User: The target is a hotdog domain-containing protein from Nocardiaceae.

Target sequence: MYRATLPLTHRPARDGSAVEAAHVPAYLALELASQAWADALSHASAGRLTAMDVMIVNVTSNFSRELLVGVADVEVSVTKVGRSSFSVDVAIDQHGERAALASFTLVRVVDGSASALTEDHRRVLDTLR

Starting minibinder: NNIEDIFDIFEQLPSLELDKDGKGSGTSDYGVPFKVEAINVDNLAEALYKSKPNITINVTYDPDTKIITVKVTLDKDAQ

In silico complex, binder last:
């Protein structure tokens, strides 16, 4: 697995609606989760498997606590490895409490087509189990 | 990758008009069509911006239709 502490920040809503300054909307937490698995893959592969190599085909996120501006502790784990796809869980904790869990299904793509994971990819993904 | 489309869609959700069944649709700034379903959610902007516990967000990309589907569910009886 991969662990990091990342900033969790806030930005104004696109439509100009007021958003509480201390509170981070759930979808910005999904942005943090994507940064987390992208960082995990790039770090474990020394740049040989990155966010540019994959497409998100599914994500399910459960939010169990309000998310606050500050820092968040993230934990990235590979939970399944298929032929051209793999699954990654991103756990988001704040102040020692679970706030969210995002489960991603990612597909390797080459020139717009799903492509089988290489043995190097599988070895990298195994280090993140 | 489709990460930018997903986040653009999320930025549109709070202003998206939903029908009586909690459904809406639109197109991302990058031209990707999307559908939304809100389940047990009275106000989508409130659910997303003010976050209540036990909200679930699901995003699916269908490679055949090339449509992104977003479901936002409030689980009123968390297990």
């Amino acid at each position: 697995m991969y662990r990091a502490t990342l900033p969790l920040t806030h930005r104004p809503a696109r439509d100009g609606s007021a958003v509480e300054a201390a509170h981070v909307p759930a979808y910005l937490a999904l942005e943090l989760a994507s940064q987390a698995w992208a960082d995990a893959l790039s770090h474990a592969s020394a740049g040989r498997l990155t966010a540019m190599d994959v497409m998100i085909v599914n994500v399910t996120s459960n939010f169990s606590r309000e998310l606050l501006v500050g820092v968040a502790d993230v934990e990235v784990s590979v939970t399944k490895v298929g032929r051209s796809s793999f699954s990654v869980d991103v756990a988001i904790d704040q102040h020692g409490e679970r706030a969210a869990l995002a489960s991603f299904t990612l597909v390797r793509v080459v020139d717009g087509s799903a492509s089988a994971l290489t043995e190097d990819h599988r070895r990298v993904l195994d280090t993140l189990r | 990758n489709n990460i930018e489309d997903i986040f653009d869609i999320f930025e549109q959700l709070p202003s998206l008009e939903l029908d009586k069944d909690g459904k809406g649709s639109g197109t991302s700034d990058y031209g990707v069509p999307f559908k939304v379903e809100a389940i047990n959610v009275d106000n989508l902007a409130e659910a997303l911006y003010k976050s209540k516990p036990n909200i679930t967000i699901n995003v699916t990309y269908d490679p055949d239709t090339k449509i992104i589907t977003v479901k936002v569910t409030l689980d009123k009886d968390a297990q």

Advisor: The structures here are modeled, and every effect on binding is a prediction, not a measurement.

User: Does leucine in place of the binder's Ile57 improve recognition of the target?

Advisor: No, predicted recognition is about the same. In the binder's third strand, either residue rests against the target's Leu30 and Phe63 and shares a backbone hydrogen bond with its Ser61. Leucine also reaches target Ala26, but binder Asn58 loses a hydrogen bond. The starting design remains the parent.

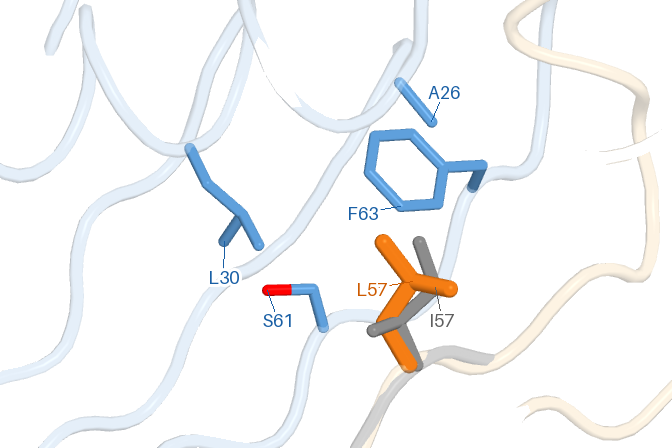
Leucine (orange) in place of Ile57 (gray), with target Ala26, Leu30, Ser61 and Phe63 (blue). Only one of the repeated predictions is pictured each time, with dashes for its possible hydrogen bonds; a bond that most other predictions lack is treated as absent in the text.

User: Would I regret ordering phenylalanine in place of Tyr61?

Advisor: Not really; modeled binding holds steady. Without its hydroxyl, this third-strand residue stops packing against target Val57, but keeps their backbone hydrogen bond and its contact with target Met55.

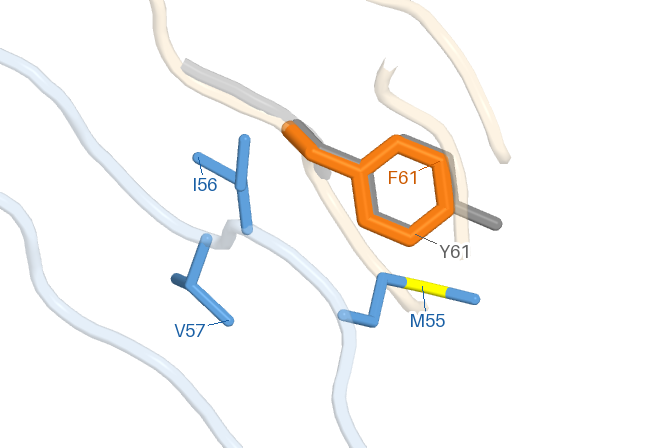
Phenylalanine in place of Tyr61, with target Met55, Ile56 and Val57.

User: Up, down or flat: binding with tyrosine in place of Asn1?

Advisor: Sharply down, in the prediction. The terminal asparagine hydrogen-bonds to the backbone of target Ala51, whereas tyrosine lies against target Ile56 and Val57. Binder Asn2 loses its hold on target Met55 and Ile56, suggesting that the ring displaces its neighbor.

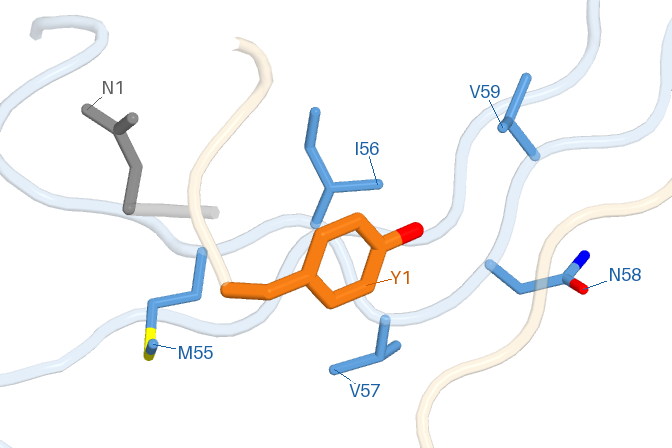
Tyrosine in place of Asn1, the old binder overlaid on the new pose, with target Met55 through Val59.

User: Would aspartate in place of Asn54 hurt the binder's grip?

Advisor: No, binding is expected to hold. This third-strand position bonds to target Phe63 through the backbone in both versions, which may be why the added charge is tolerated.

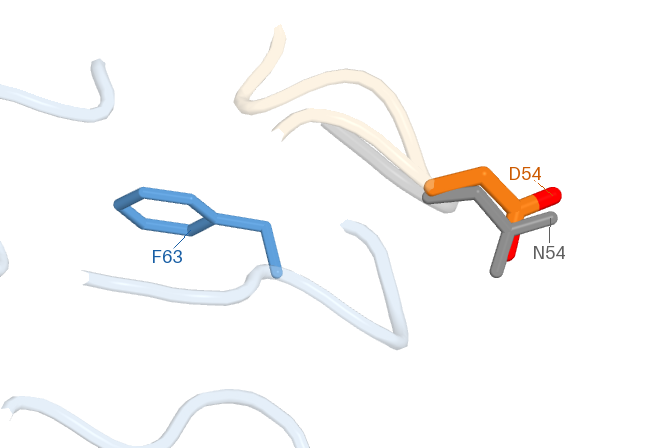
Aspartate in place of Asn54, with target Phe63.

User: Sort lysine in place of Tyr49: stronger binder, weaker binder or no change.

Advisor: No real change is predicted. From the second helix, tyrosine covers target Ala13, Val19, Pro25 and Tyr27; lysine instead hydrogen-bonds to target Ser17. The contacts don't make clear why losing so much packing costs so little.

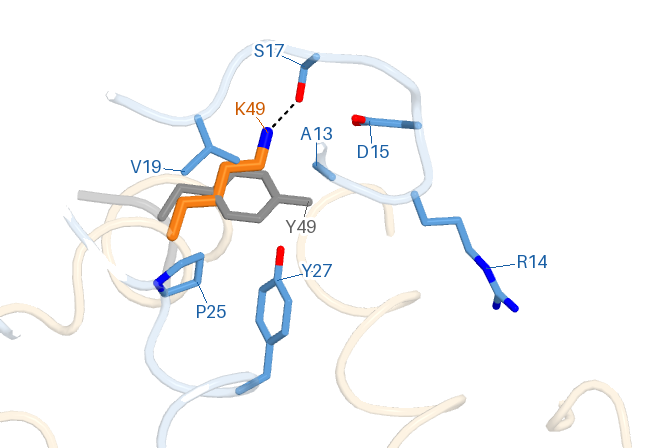
Lysine in place of Tyr49, with target Ala13, Ser17, Val19, Pro25 and Tyr27.

User: Does methionine in place of Tyr61 improve recognition?

Advisor: No, computed recognition is essentially unaffected. Methionine preserves the packing against target Met55 and Val57 and the backbone bond, so a ring seems unnecessary here.

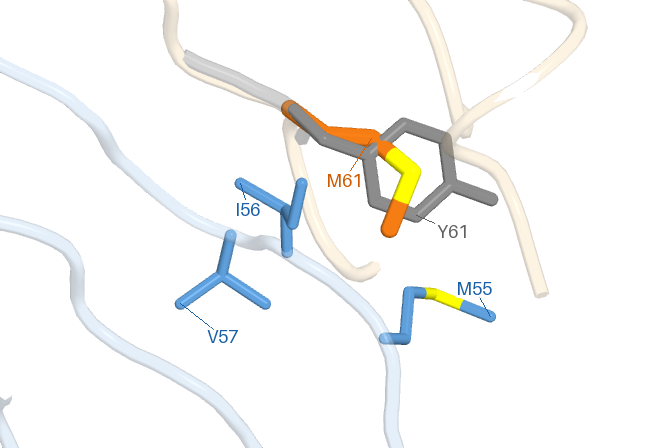
Methionine in place of Tyr61, with target Met55, Ile56 and Val57.

User: Is leucine in place of Ile55 a substitution I'd regret?

Advisor: No, it improves predicted binding, and this variant becomes the parent. Both third-strand residues touch target Phe63 and pair with its backbone. The gains lie elsewhere: binder Pro53 meets target Ser64 and Glu66, and binder Gln12 meets target Arg14. Branching farther from the backbone may let the binder settle more closely.

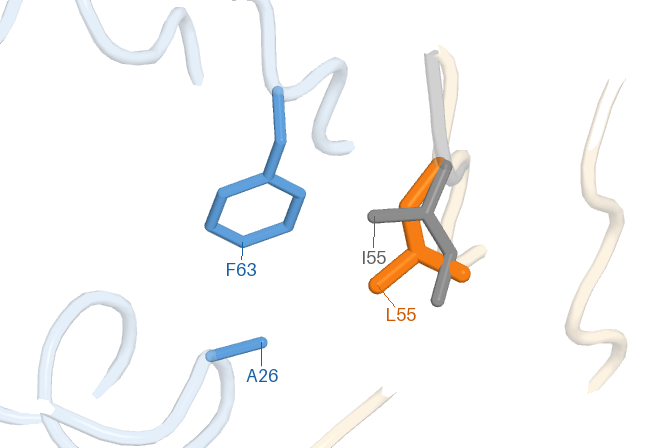
Leucine in place of Ile55, with target Ala26 and Phe63.

User: Is binding up, down or flat with arginine in place of Lys52?

Advisor: Flat, as modeled. Either positively charged side chain only grazes target Phe63 from this loop.

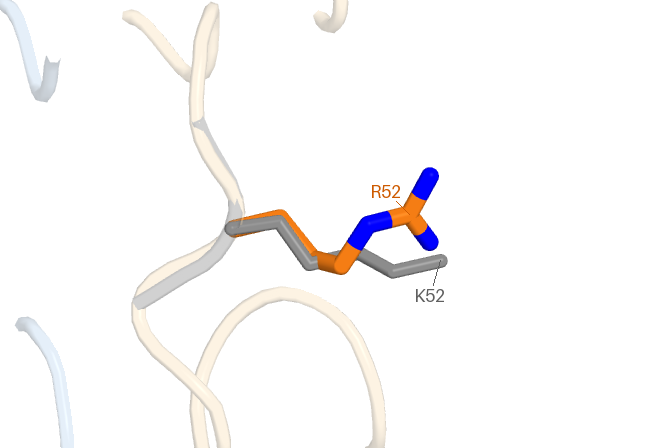
Arginine in place of Lys52, with no target residue near enough to draw.

User: Would leucine in place of Phe7 loosen the grip?

Advisor: No, predicted binding stays level. In the first helix, phenylalanine contacts target Leu30 and Glu31, while leucine keeps only Glu31. New contacts, such as binder Ser51 against target Phe63, may compensate.

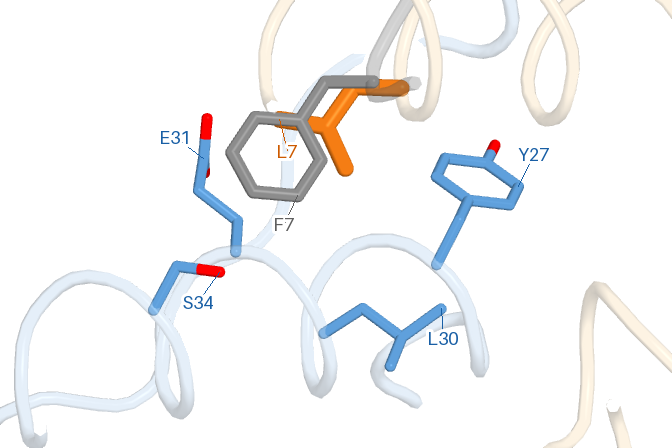
Leucine in place of Phe7, with target Tyr27, Leu30, Glu31 and Ser34.

User: Stronger, weaker or no change: aspartate in place of Leu55?

Advisor: Weaker, by prediction, so leucine stays. The backbone bond to target Phe63 survives, but the packing against it disappears, and binder Ser51 loses contacts with target Val24 and Ala26. A short, charged side chain probably suits this hydrophobic spot poorly.

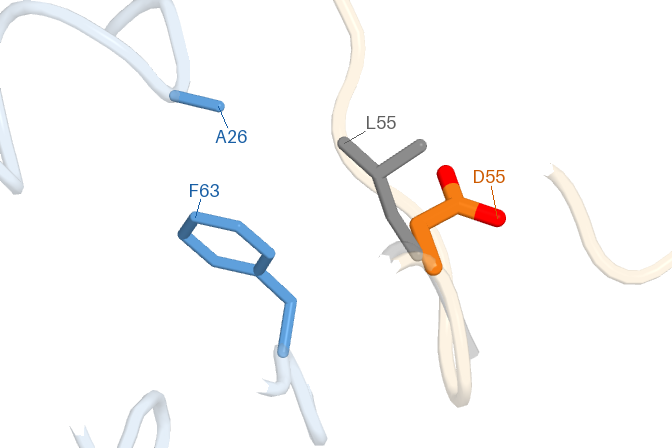
Aspartate in place of Leu55, with target Ala26 and Phe63.

User: Does tyrosine in place of Ile3 confer better recognition?

Advisor: No, modeled recognition is much the same. This first-helix position trades target Trp37 and Ile56 for target Ser34, while binder Leu48 picks up target Tyr27. Isoleucine's hydrophobic contacts appear replaceable.

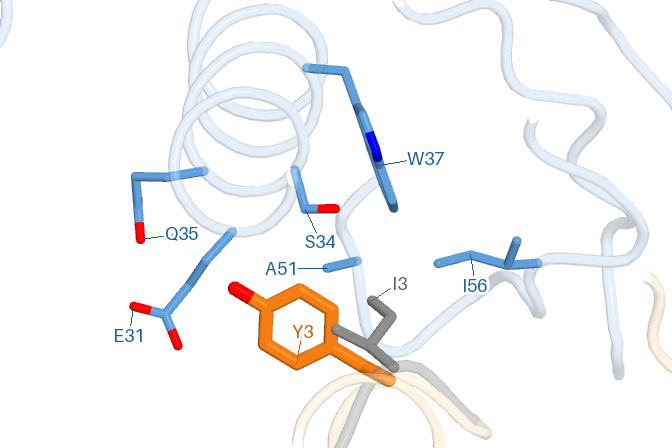
Tyrosine in place of Ile3, with target Ser34, Trp37 and Ile56.

User: Would I regret ordering leucine in place of Tyr49?

Advisor: Not really; expected binding is about equal. Leucine retains target Pro25 and Tyr27 but no longer reaches Ala13 or Val19. A new salt bridge from binder Lys50 to target Glu20 may offset that, though the lysine variant also manages without the ring.

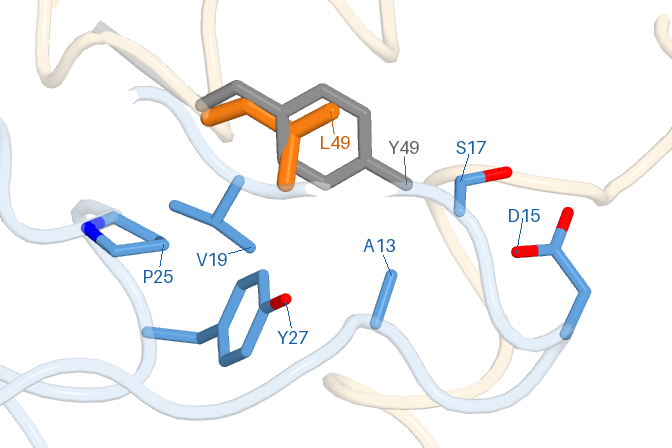
Leucine in place of Tyr49, with target Ala13, Val19, Pro25 and Tyr27.

User: Up, down or flat: leucine in place of Ile57, now that the parent carries Leu55?

Advisor: Flat again in the prediction. Leucine exchanges target Leu30 for Ala26, keeping the contact with target Phe63 and the backbone bond to target Ser61.

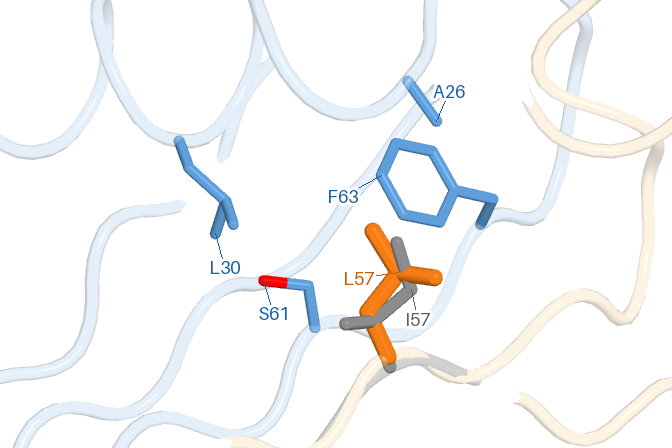
Leucine in place of Ile57, with target Ala26, Leu30, Ser61 and Phe63.

User: Would phenylalanine in place of Asn1 hurt the grip?

Advisor: Yes, predicted binding is far weaker. In this parent, asparagine only brushes the target around Ala51. Phenylalanine lies against target Ile56 and Val57 and adds a backbone bond to Ile56, but binder Asn2 again loses its packing and hydrogen bond. Both aromatic substitutions seem to cost more next door than they gain.

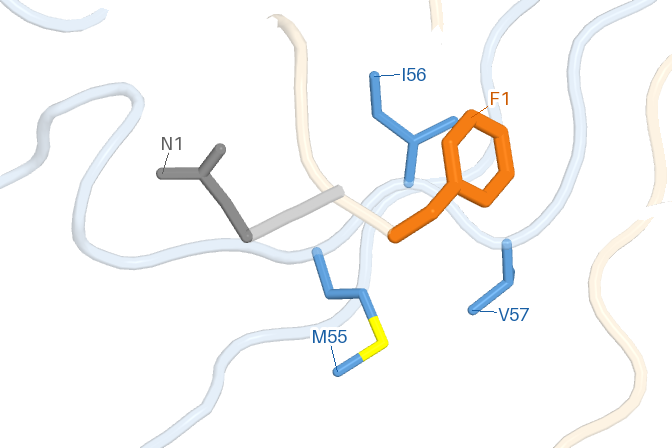
Phenylalanine in place of Asn1, the old binder overlaid on the new pose, with target Met55, Ile56 and Val57.

User: Which bin for glutamine in place of Lys52: stronger, weaker or no change?

Advisor: No appreciable change is computed. Like lysine and arginine, glutamine hardly reaches target Phe63, so the charge appears dispensable.

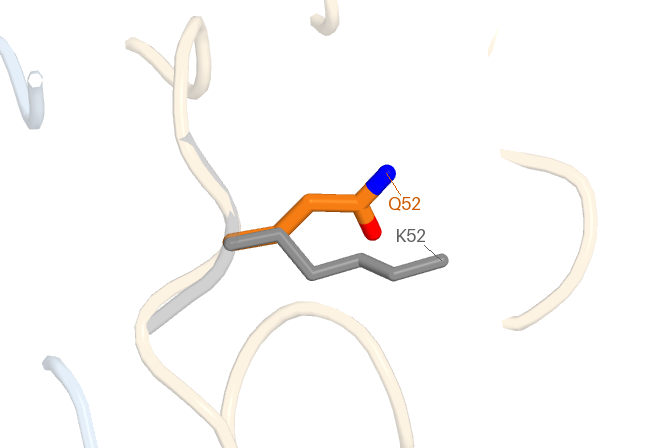
Glutamine in place of Lys52, with no target residue near enough to draw.

User: Does isoleucine in place of Phe7 improve recognition?

Advisor: Yes, predicted recognition improves, making this variant the parent. Isoleucine keeps target Leu30 and Glu31 and adds Tyr27, while binder Asn1 gains contact with target Trp37 and a backbone bond to target Ala51. Since leucine brings no gain here, shape probably matters more than size alone.

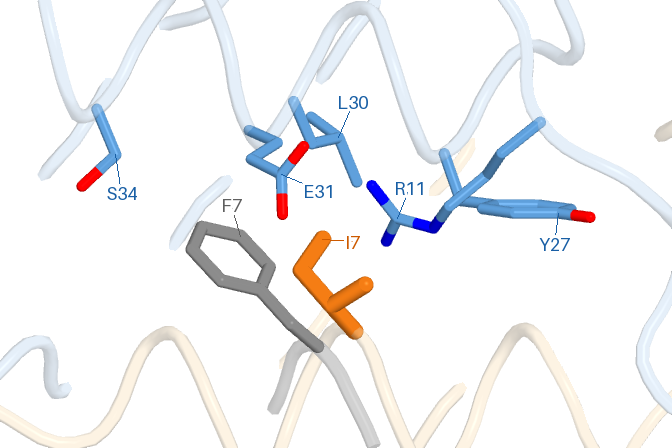
Isoleucine in place of Phe7, with target Arg11, Tyr27, Leu30, Glu31 and Ser34.

User: Is leucine in place of Phe10 something I'd regret?

Advisor: No, modeled binding improves, and the substitution joins the parent. This first-helix residue keeps target Tyr27 but releases Leu30, and the contacts just gained by binder Asn1 and Ile7 disappear. Meanwhile, binder Ser51 meets target Phe63, and the backbone of binder Val59 bonds to target Asn58. A smaller side chain may ease the fit elsewhere, but the contacts don't settle the cause.

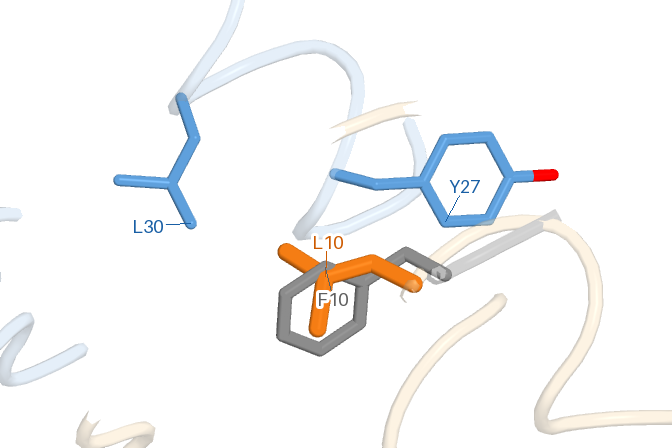
Leucine in place of Phe10, with target Tyr27 and Leu30.

User: Up, down or flat: binding with leucine in place of Pro63?

Advisor: Flat, by prediction, so proline stays. Proline makes no lasting contact from its loop, while leucine reaches target Met55, Val57 and Val107. Binder Lys50 and Val59 lose contacts, perhaps canceling the benefit.

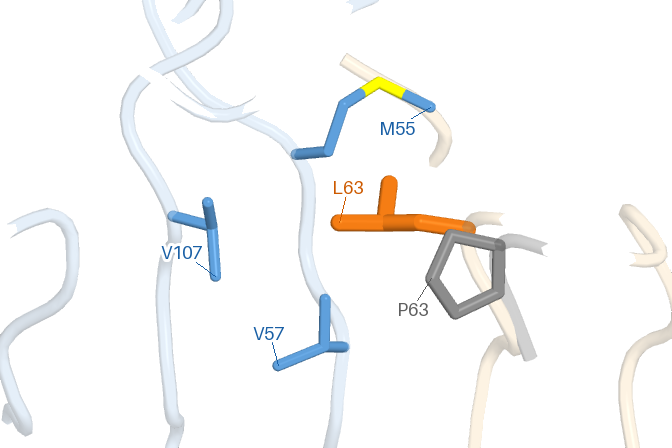
Leucine in place of Pro63, with target Met55, Val57 and Val107.

User: Which variant is best overall, and what does this target want from a binder?

Advisor: The best has leucine in place of Ile55, isoleucine in place of Phe7 and leucine in place of Phe10. It is predicted to bind far better than the start, with a confidently modeled interface.

Its sequence: NNIEDIIDILEQLPSLELDKDGKGSGTSDYGVPFKVEAINVDNLAEALYKSKPNLTINVTYDPDTKIITVKVTLDKDAQ

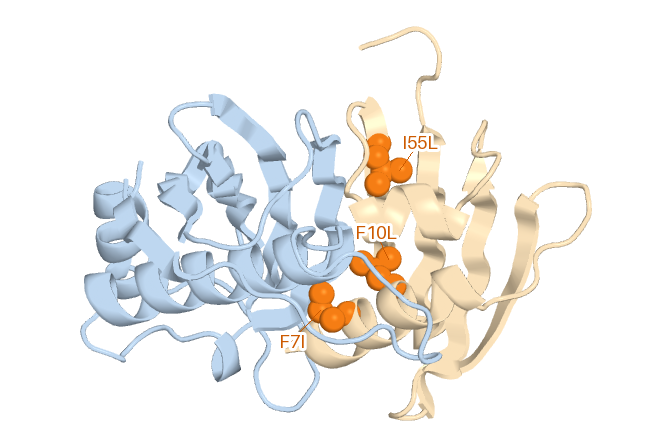
The final complex, target pale blue and binder pale orange, with side chains that differ from the start as orange spheres.

The predictions favor a binder strand, residues 54 to 61, that pairs its backbone with the target's strand from Val57 to Phe63. Binder position 55 prefers a hydrophobic side chain against target Phe63, with leucine the best tried. In the binder's first helix, aliphatic residues of the right shape do best: isoleucine at 7 against target Leu30 and Glu31, and leucine at 10 against target Tyr27.

Around this core, binder Asp8 and Asp29 form salt bridges with target Arg14, and binder Glu11 with target Arg11, though no variant tests them. Binder positions 3, 49, 52, 54, 57, 61 and 63 accept the substitutions tried without predicted gain.

The predictions argue against aspartate at binder position 55 and, most strongly, an aromatic ring at position 1. There they favor the small, polar asparagine, which leaves binder Asn2 seated against target Met55 and Ile56.